Mutations in a minibinder against a TonB C-terminal domain-containing protein

The target is a TonB C-terminal domain-containing protein from Xanthomonadaceae.

Target sequence: MGFDQAKTLADENEASLSKETKSRLLQAQGNALGSAMTTCGRPGMDLSAFSVVFSLNADGSVAESWRKGETPLAQCVHQAISAYGLAGQWPTPFYTSIELSFNKP

Starting binder, the first reference: GEKRYFLAVPLPPGEFLVAEVNVKPNPPPGAFVAEVEPDEVVRVELDDGTFYFEFDENDELVIRYEPKN

Co-folded model of the target and the binder:
Amino acid sequence: MGFDQAKTLADENEASLSKETKSRLLQAQGNALGSAMTTCGRPGMDLSAFSVVFSLNADGSVAESWRKGETPLAQCVHQAISAYGLAGQWPTPFYTSIELSFNKP
Amino acid sequence: GEKRYFLAVPLPPGEFLVAEVNVKPNPPPGAFVAEVEPDEVVRVELDDGTFYFEFDENDELVIRYEPKN
Repeated sequence: MGFDQAKTLADENEASLSKETKSRLLQAQGNALGSAMTTCGRPGMDLSAFSVVFSLNADGSVAESWRKGETPLAQCVHQAISAYGLAGQWPTPFYTSIELSFNKP
Repeated sequence: GEKRYFLAVPLPPGEFLVAEVNVKPNPPPGAFVAEVEPDEVVRVELDDGTFYFEFDENDELVIRYEPKN
């Protein structure tokens, strides 16, 4: 299965969630993303946009993952979120995505 | 219009890395999240300065940081 198919599953899975489960998903994603950015962010990095998709086990550990974006930052964030996981109680398999682009203040 | 989420992570010395993300993050210590509606100005006060998220005359998002003295 490729990135595009995994992303489609993520969109469908995310759209099917109750408000309560969606809120928990967003919180878990936020925690993982915040940690990954703190771990991976450095001055002068290539800030090209990227996306990652994860399939989750019931406890939120990452079963499989896909990335669109080949910069060192994209690779670092992909690995960091995969290790951090999206703790929760999820339908299995559950697909979800995180998309990033960057702005300069 | 949909909400847009931004995660600002401090990069020493005195800089921030600002990412637009498709999910509302829960920021780690020292970081913050801005949730920006279309046509809104969002103001985030920090101990050392204030961030502004606002749209310019061309409906393009402008992010600026105003440090305290």

All structures and changes in binding described here are computer predictions, not laboratory measurements.

Might the A19R variant be expected to bind the target more poorly? Yes, far poorer binding is expected. A19, on the binder's second strand, rests against the target's F102, and with arginine there the binder cannot be placed with confidence. A long, charged side chain probably fits badly where a methyl group meets an aromatic ring.

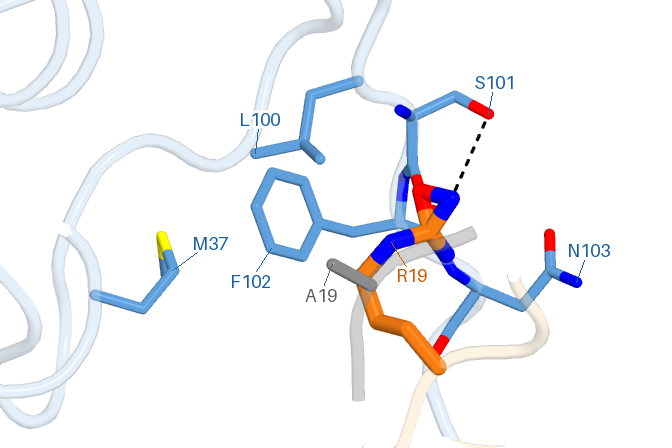
A19R near target M37 and L100 through N103, with the old side chain in gray, the new one in orange and target residues in blue. The close-ups each come from a single predicted structure, whose polar contacts are dashed; the description keeps to bonds found in a majority of the models.

True or false: relative to the reference, A19L would favor binding. False; it is predicted to disfavor binding. Leucine is hydrophobic, like the target F102 that alanine touches, yet no reliable complex emerges. This suggests that size matters at this position even without a charge.

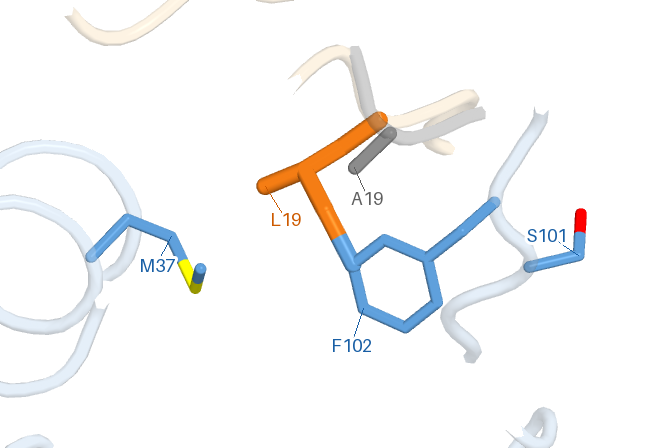
A19L with target M37, S101 and F102.

What is the call on N26H: keep, cut or indifferent? Indifferent; predicted binding is about level, so the reference stays. In the binder's loop, N26 forms a hydrogen bond with N31 on a target helix. Histidine lies against that residue instead, apparently an even exchange.

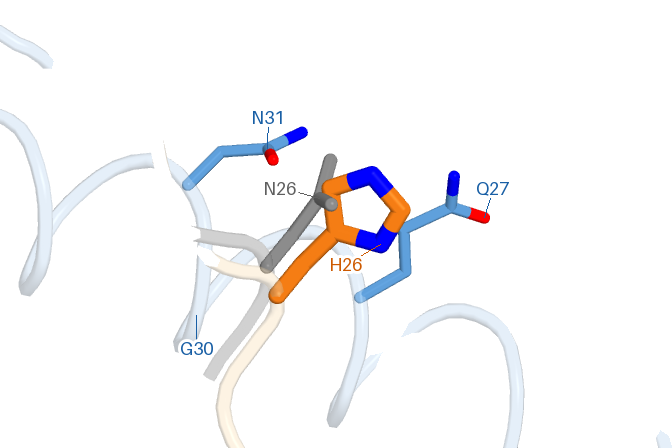
N26H with target Q27, G30 and N31.

With L11I, would the binder hold the target more firmly? No, the modelled hold is about as firm as before. L11, on the binder's first strand, meets G41 and R42 in a target loop. Its isomer isoleucine also reaches target P43, but the extra contact brings no evident benefit, and leucine stays.

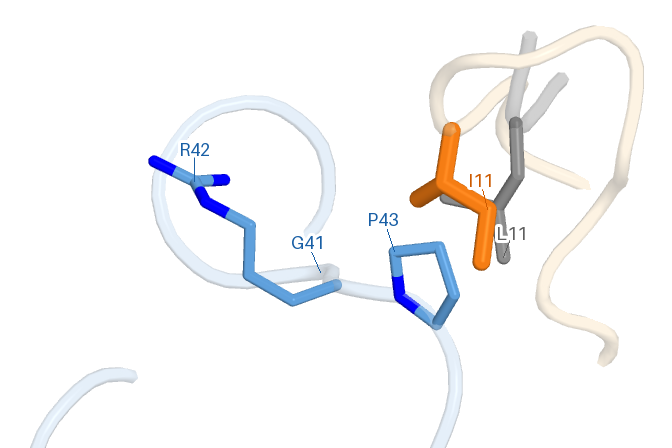
L11I beside target G41, R42 and P43.

Should N26T be expected to weaken binding? No; predicted binding is similar. Threonine gives up the hydrogen bond to target N31 and only grazes it, along with Q27 and G30. Binder V21 and V23 also lose touch with target L33 and Q29, respectively. Taken with the histidine trial, this implies that the asparagine's hydrogen bond is dispensable.

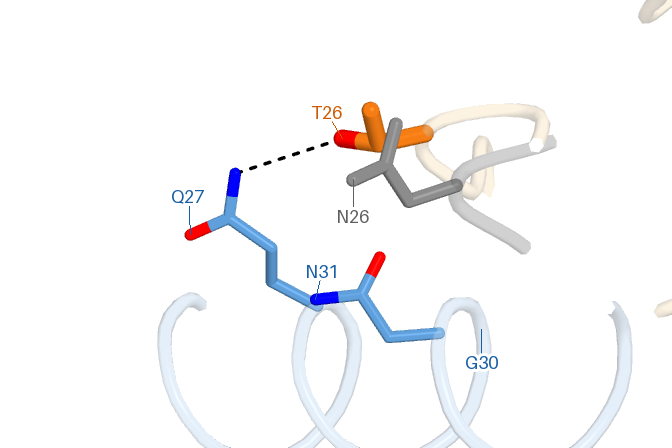
N26T with target Q27, G30 and N31.

True or false: V23I would improve on the reference. False; computed binding is essentially unaffected. V23 in the binder's loop leans on target L26 and Q29. Isoleucine keeps both and adds target I98, so there seems to be room for an extra carbon but little reward for it.

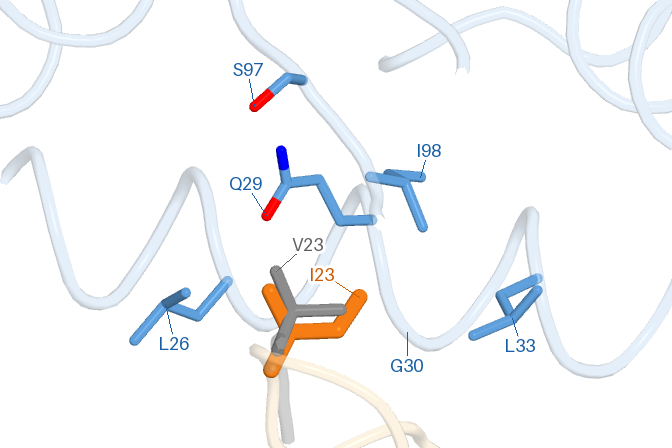
V23I among target residues including L26, Q29 and I98.

Is E20R one to keep, one to cut or a matter of indifference? Cut; predicted binding worsens. E20, on the binder's second strand, makes a backbone hydrogen bond with the backbone of target S101, while the arginine variant has no dependable placement. Arginine could in principle make the same bond, so its length or reversed charge may be responsible.

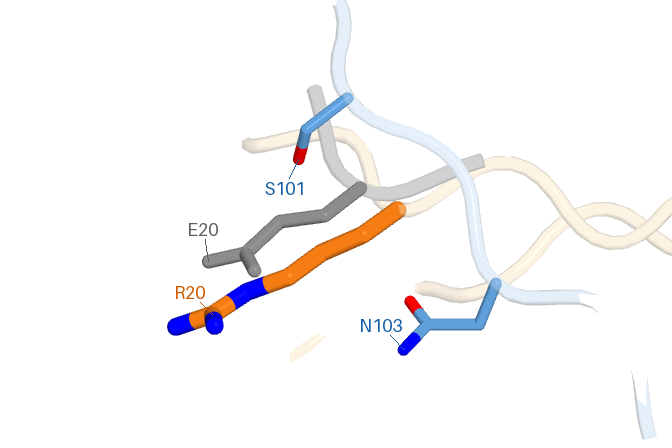
E20R with target S101 and N103.

Would E20F give the binder a firmer grip? No, a looser one is predicted. The pairing with target S101 again gives way to an uncertain complex. Phenylalanine and arginine both add bulk and remove a negative charge, and either change could matter, but the contacts do not settle the cause.

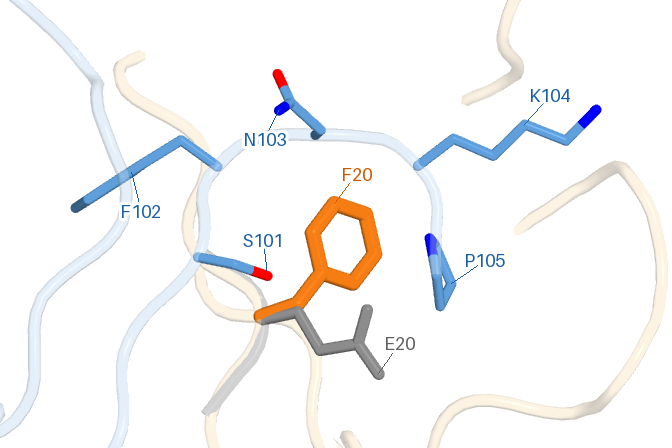
E20F alongside target S101 through P105.

Might V23T be expected to bind more poorly? No; the prediction is much the same. Valine's packing against target L26 and Q29 is replaced by a hydrogen bond from threonine to Q29, and binder A19 picks up target M37. This loop site appears to accept either a small polar or an aliphatic side chain.

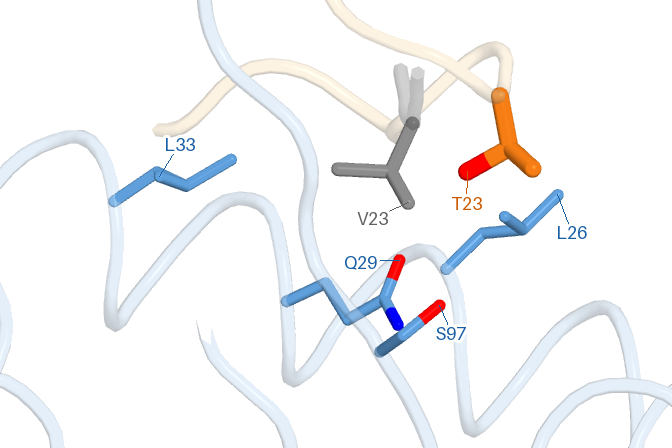
V23T with target L26, Q29, L33 and S97.

True or false: A19V would favor binding. False; modelled binding is weaker. Where alanine sits against target F102, valine leaves the binder's position in doubt. Even this modest enlargement, branched close to the backbone, seems to be too much.

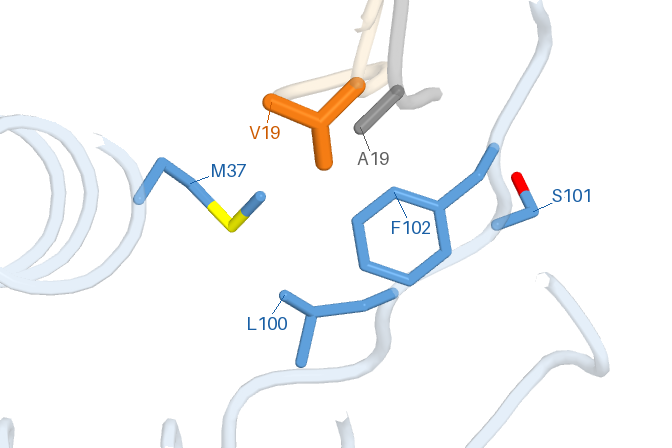
A19V with target M37, L100, S101 and F102.

Keep, cut or indifferent: where does A19K fall? Cut; predicted binding declines, and the starting design remains the reference. Lysine yields no trustworthy arrangement in place of alanine's contact with target F102. Arginine, leucine, valine and lysine differ in chemistry but are all larger than alanine, making lack of room the simplest inference.

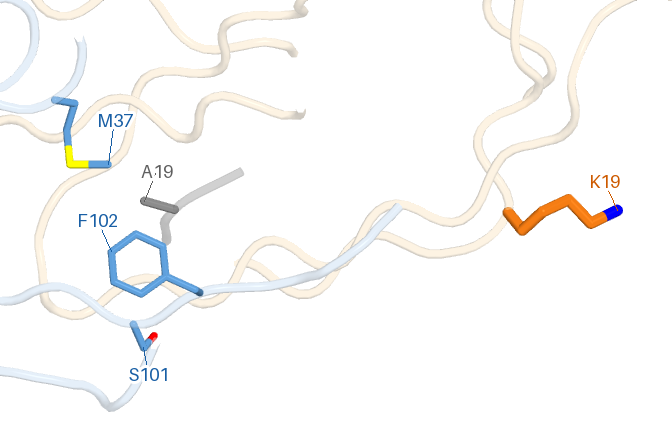
A19K laid onto the reference's pose, with target M37, S101 and F102.

With N22P, would the binder hold on more firmly? Yes, far more firmly in the prediction, and this variant becomes the reference. N22, in the binder's loop just past the second strand, lies against target E99 and hydrogen-bonds to its backbone. Proline, which has no backbone NH to donate, settles against L26 on a target helix instead.

The surrounding contacts shift too. Binder E15 gains a salt bridge to target K104, binder A19 meets target M37, and binder V23 trades target Q29 for Q27. Binder E20 loses its backbone bond to target S101, and binder V21 parts from target L33. Proline's rigid ring may hold the loop in a shape that suits the helix well enough to outweigh the lost hydrogen bonds.

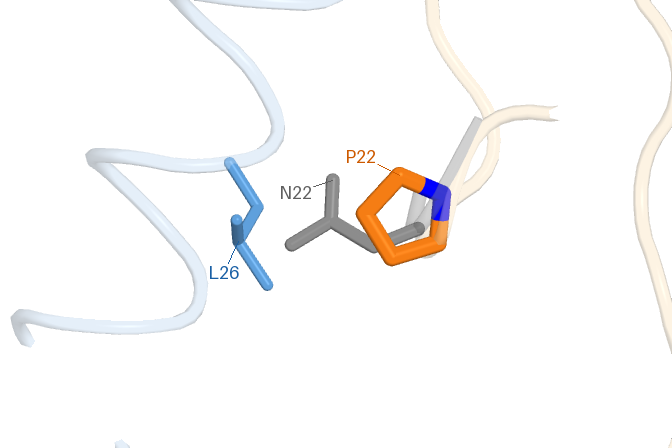
N22P beside target L26, with the old binder laid onto the new pose.

Is poorer binding to be expected from F16D? Yes, it is predicted to be far poorer. F16, on the binder's second strand, only brushes target N103, K104 and P105, yet the aspartate variant cannot be docked convincingly. Such light contacts hardly explain the loss. Aspartate is charged and a poor strand former, so it may unsettle the binder's own sheet.

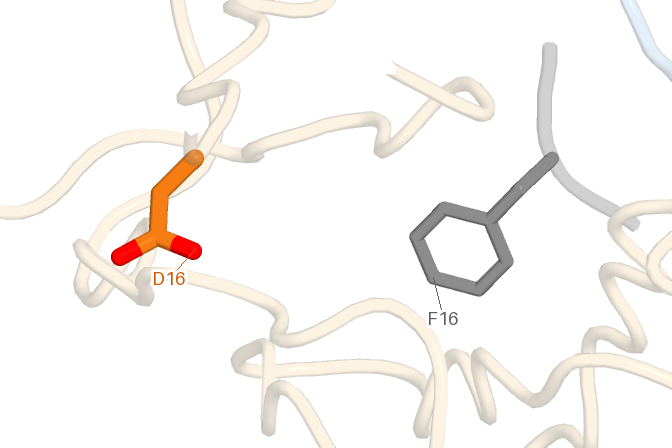
F16D laid onto the reference's pose, with no target residue close enough to draw.

True or false: relative to the reference, F16L would favor binding. True; the predicted gain is large, and F16L joins N22P in the new reference. Leucine merely skims target P105, touching even less than phenylalanine does, so the benefit is probably indirect. Binder L7 gains packing against target L33 and G34, and binder E15 exchanges its salt bridge with target K104 for contact with P43. Binder L17 and V18 let go of target L47 and P105, respectively. A smaller side chain that is still hydrophobic may let the sheet sit better against the helix.

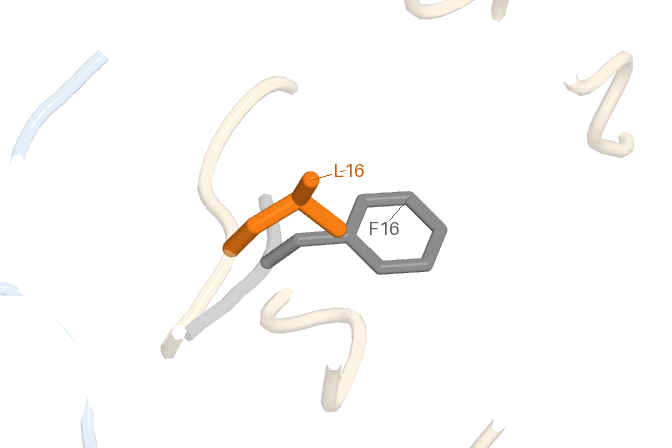
F16L, with no target residue near enough to be shown.

What is the call on V18P: keep, cut or indifferent? Cut; computed binding falls sharply. V18, on the binder's second strand, touches target N103 and pairs with it through a backbone hydrogen bond. With proline, no bound arrangement is predicted confidently. Its missing NH and restricted backbone probably disrupt the pairing, in contrast to its effect in the loop at position 22.

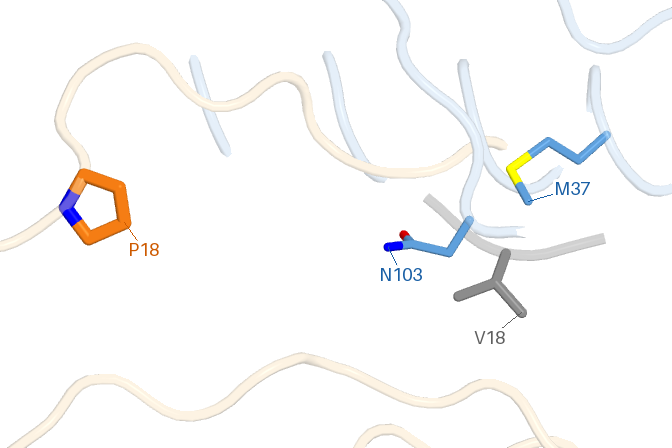
V18P laid onto the reference's pose, with target M37 and N103.

Would E15D tighten the binder's hold? No, the expected hold is about as before, and glutamate stays. E15, on the binder's second strand, rests on target P43, whereas the shorter aspartate keeps the charge but only just reaches target P105. The P43 contact seems to contribute little.

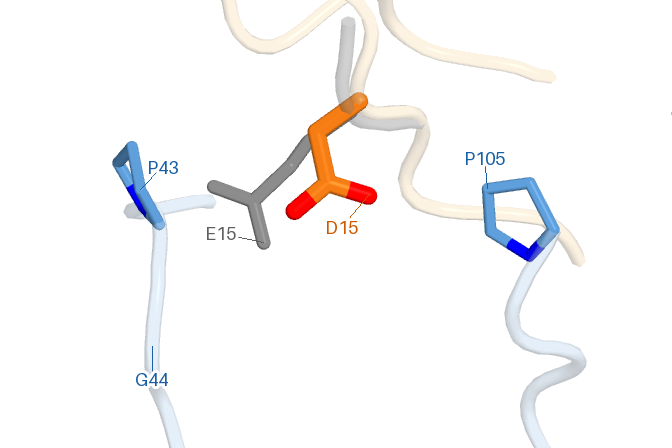
E15D with target P43, G44 and P105.

Might the L7F variant be expected to bind more poorly? Yes, much poorer binding is predicted, so leucine stays. L7, on the binder's first strand, nestles against L33, G34 and M37 of the target helix. Phenylalanine loses L33, and binder P28 comes away from target G34. New contacts do not compensate: binder E15 hydrogen-bonds to the backbone of target G44, while binder L16 and L17 meet target P105 and L47. The broad ring plausibly props the binder away from the helix.

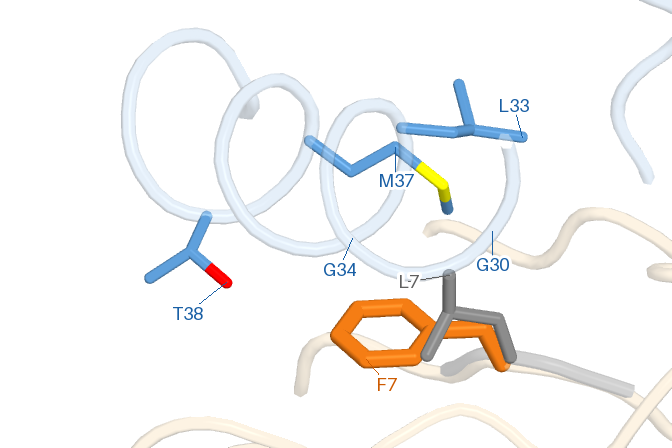
L7F with target G30, L33, G34, M37 and T38.

Which design ranks best overall? It is F16L+N22P, predicted to bind far better than the start, with a confidently modelled interface.

Its sequence: GEKRYFLAVPLPPGELLVAEVPVKPNPPPGAFVAEVEPDEVVRVELDDGTFYFEFDENDELVIRYEPKN

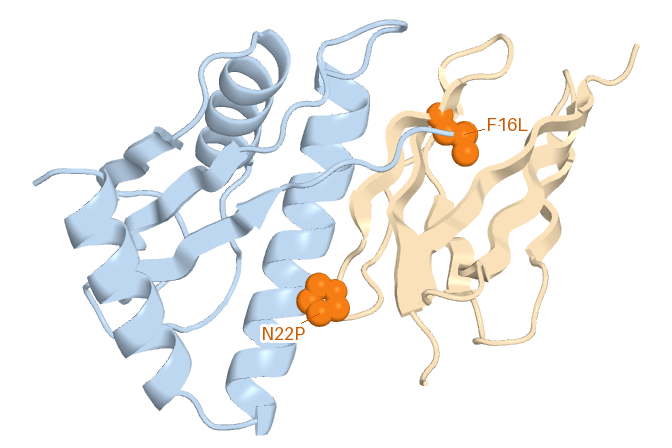
The whole final complex, with the target in pale blue, the binder in pale orange and the side chains of F16L+N22P as orange spheres.

What does this target want from a binder? The predictions favor a closely fitting, aliphatic sheet face. Binder L7 and V9 cover the target helix at L33, G34, M37 and T38, binder L11 meets the target loop from G41 to P43, and binder L17 and A19 both touch target M37 and F102. Of the residues tried, leucine suits position 7, the small alanine suits 19, and valine suits 18, where the backbone bonds to target N103. Leucine is also favored at 16, although it scarcely touches the target.

In the binder's loop, the predictions favor proline at 22 against target L26, with binder K24 and N26 making backbone hydrogen bonds to target Q27 and N31. Binder positions 11, 15, 23 and 26 tolerate the alternatives tried. The mutations predicted to be worth avoiding are a larger side chain at 19, phenylalanine at 7, aspartate at 16, proline at 18 and, at least in the starting design, arginine or phenylalanine at 20.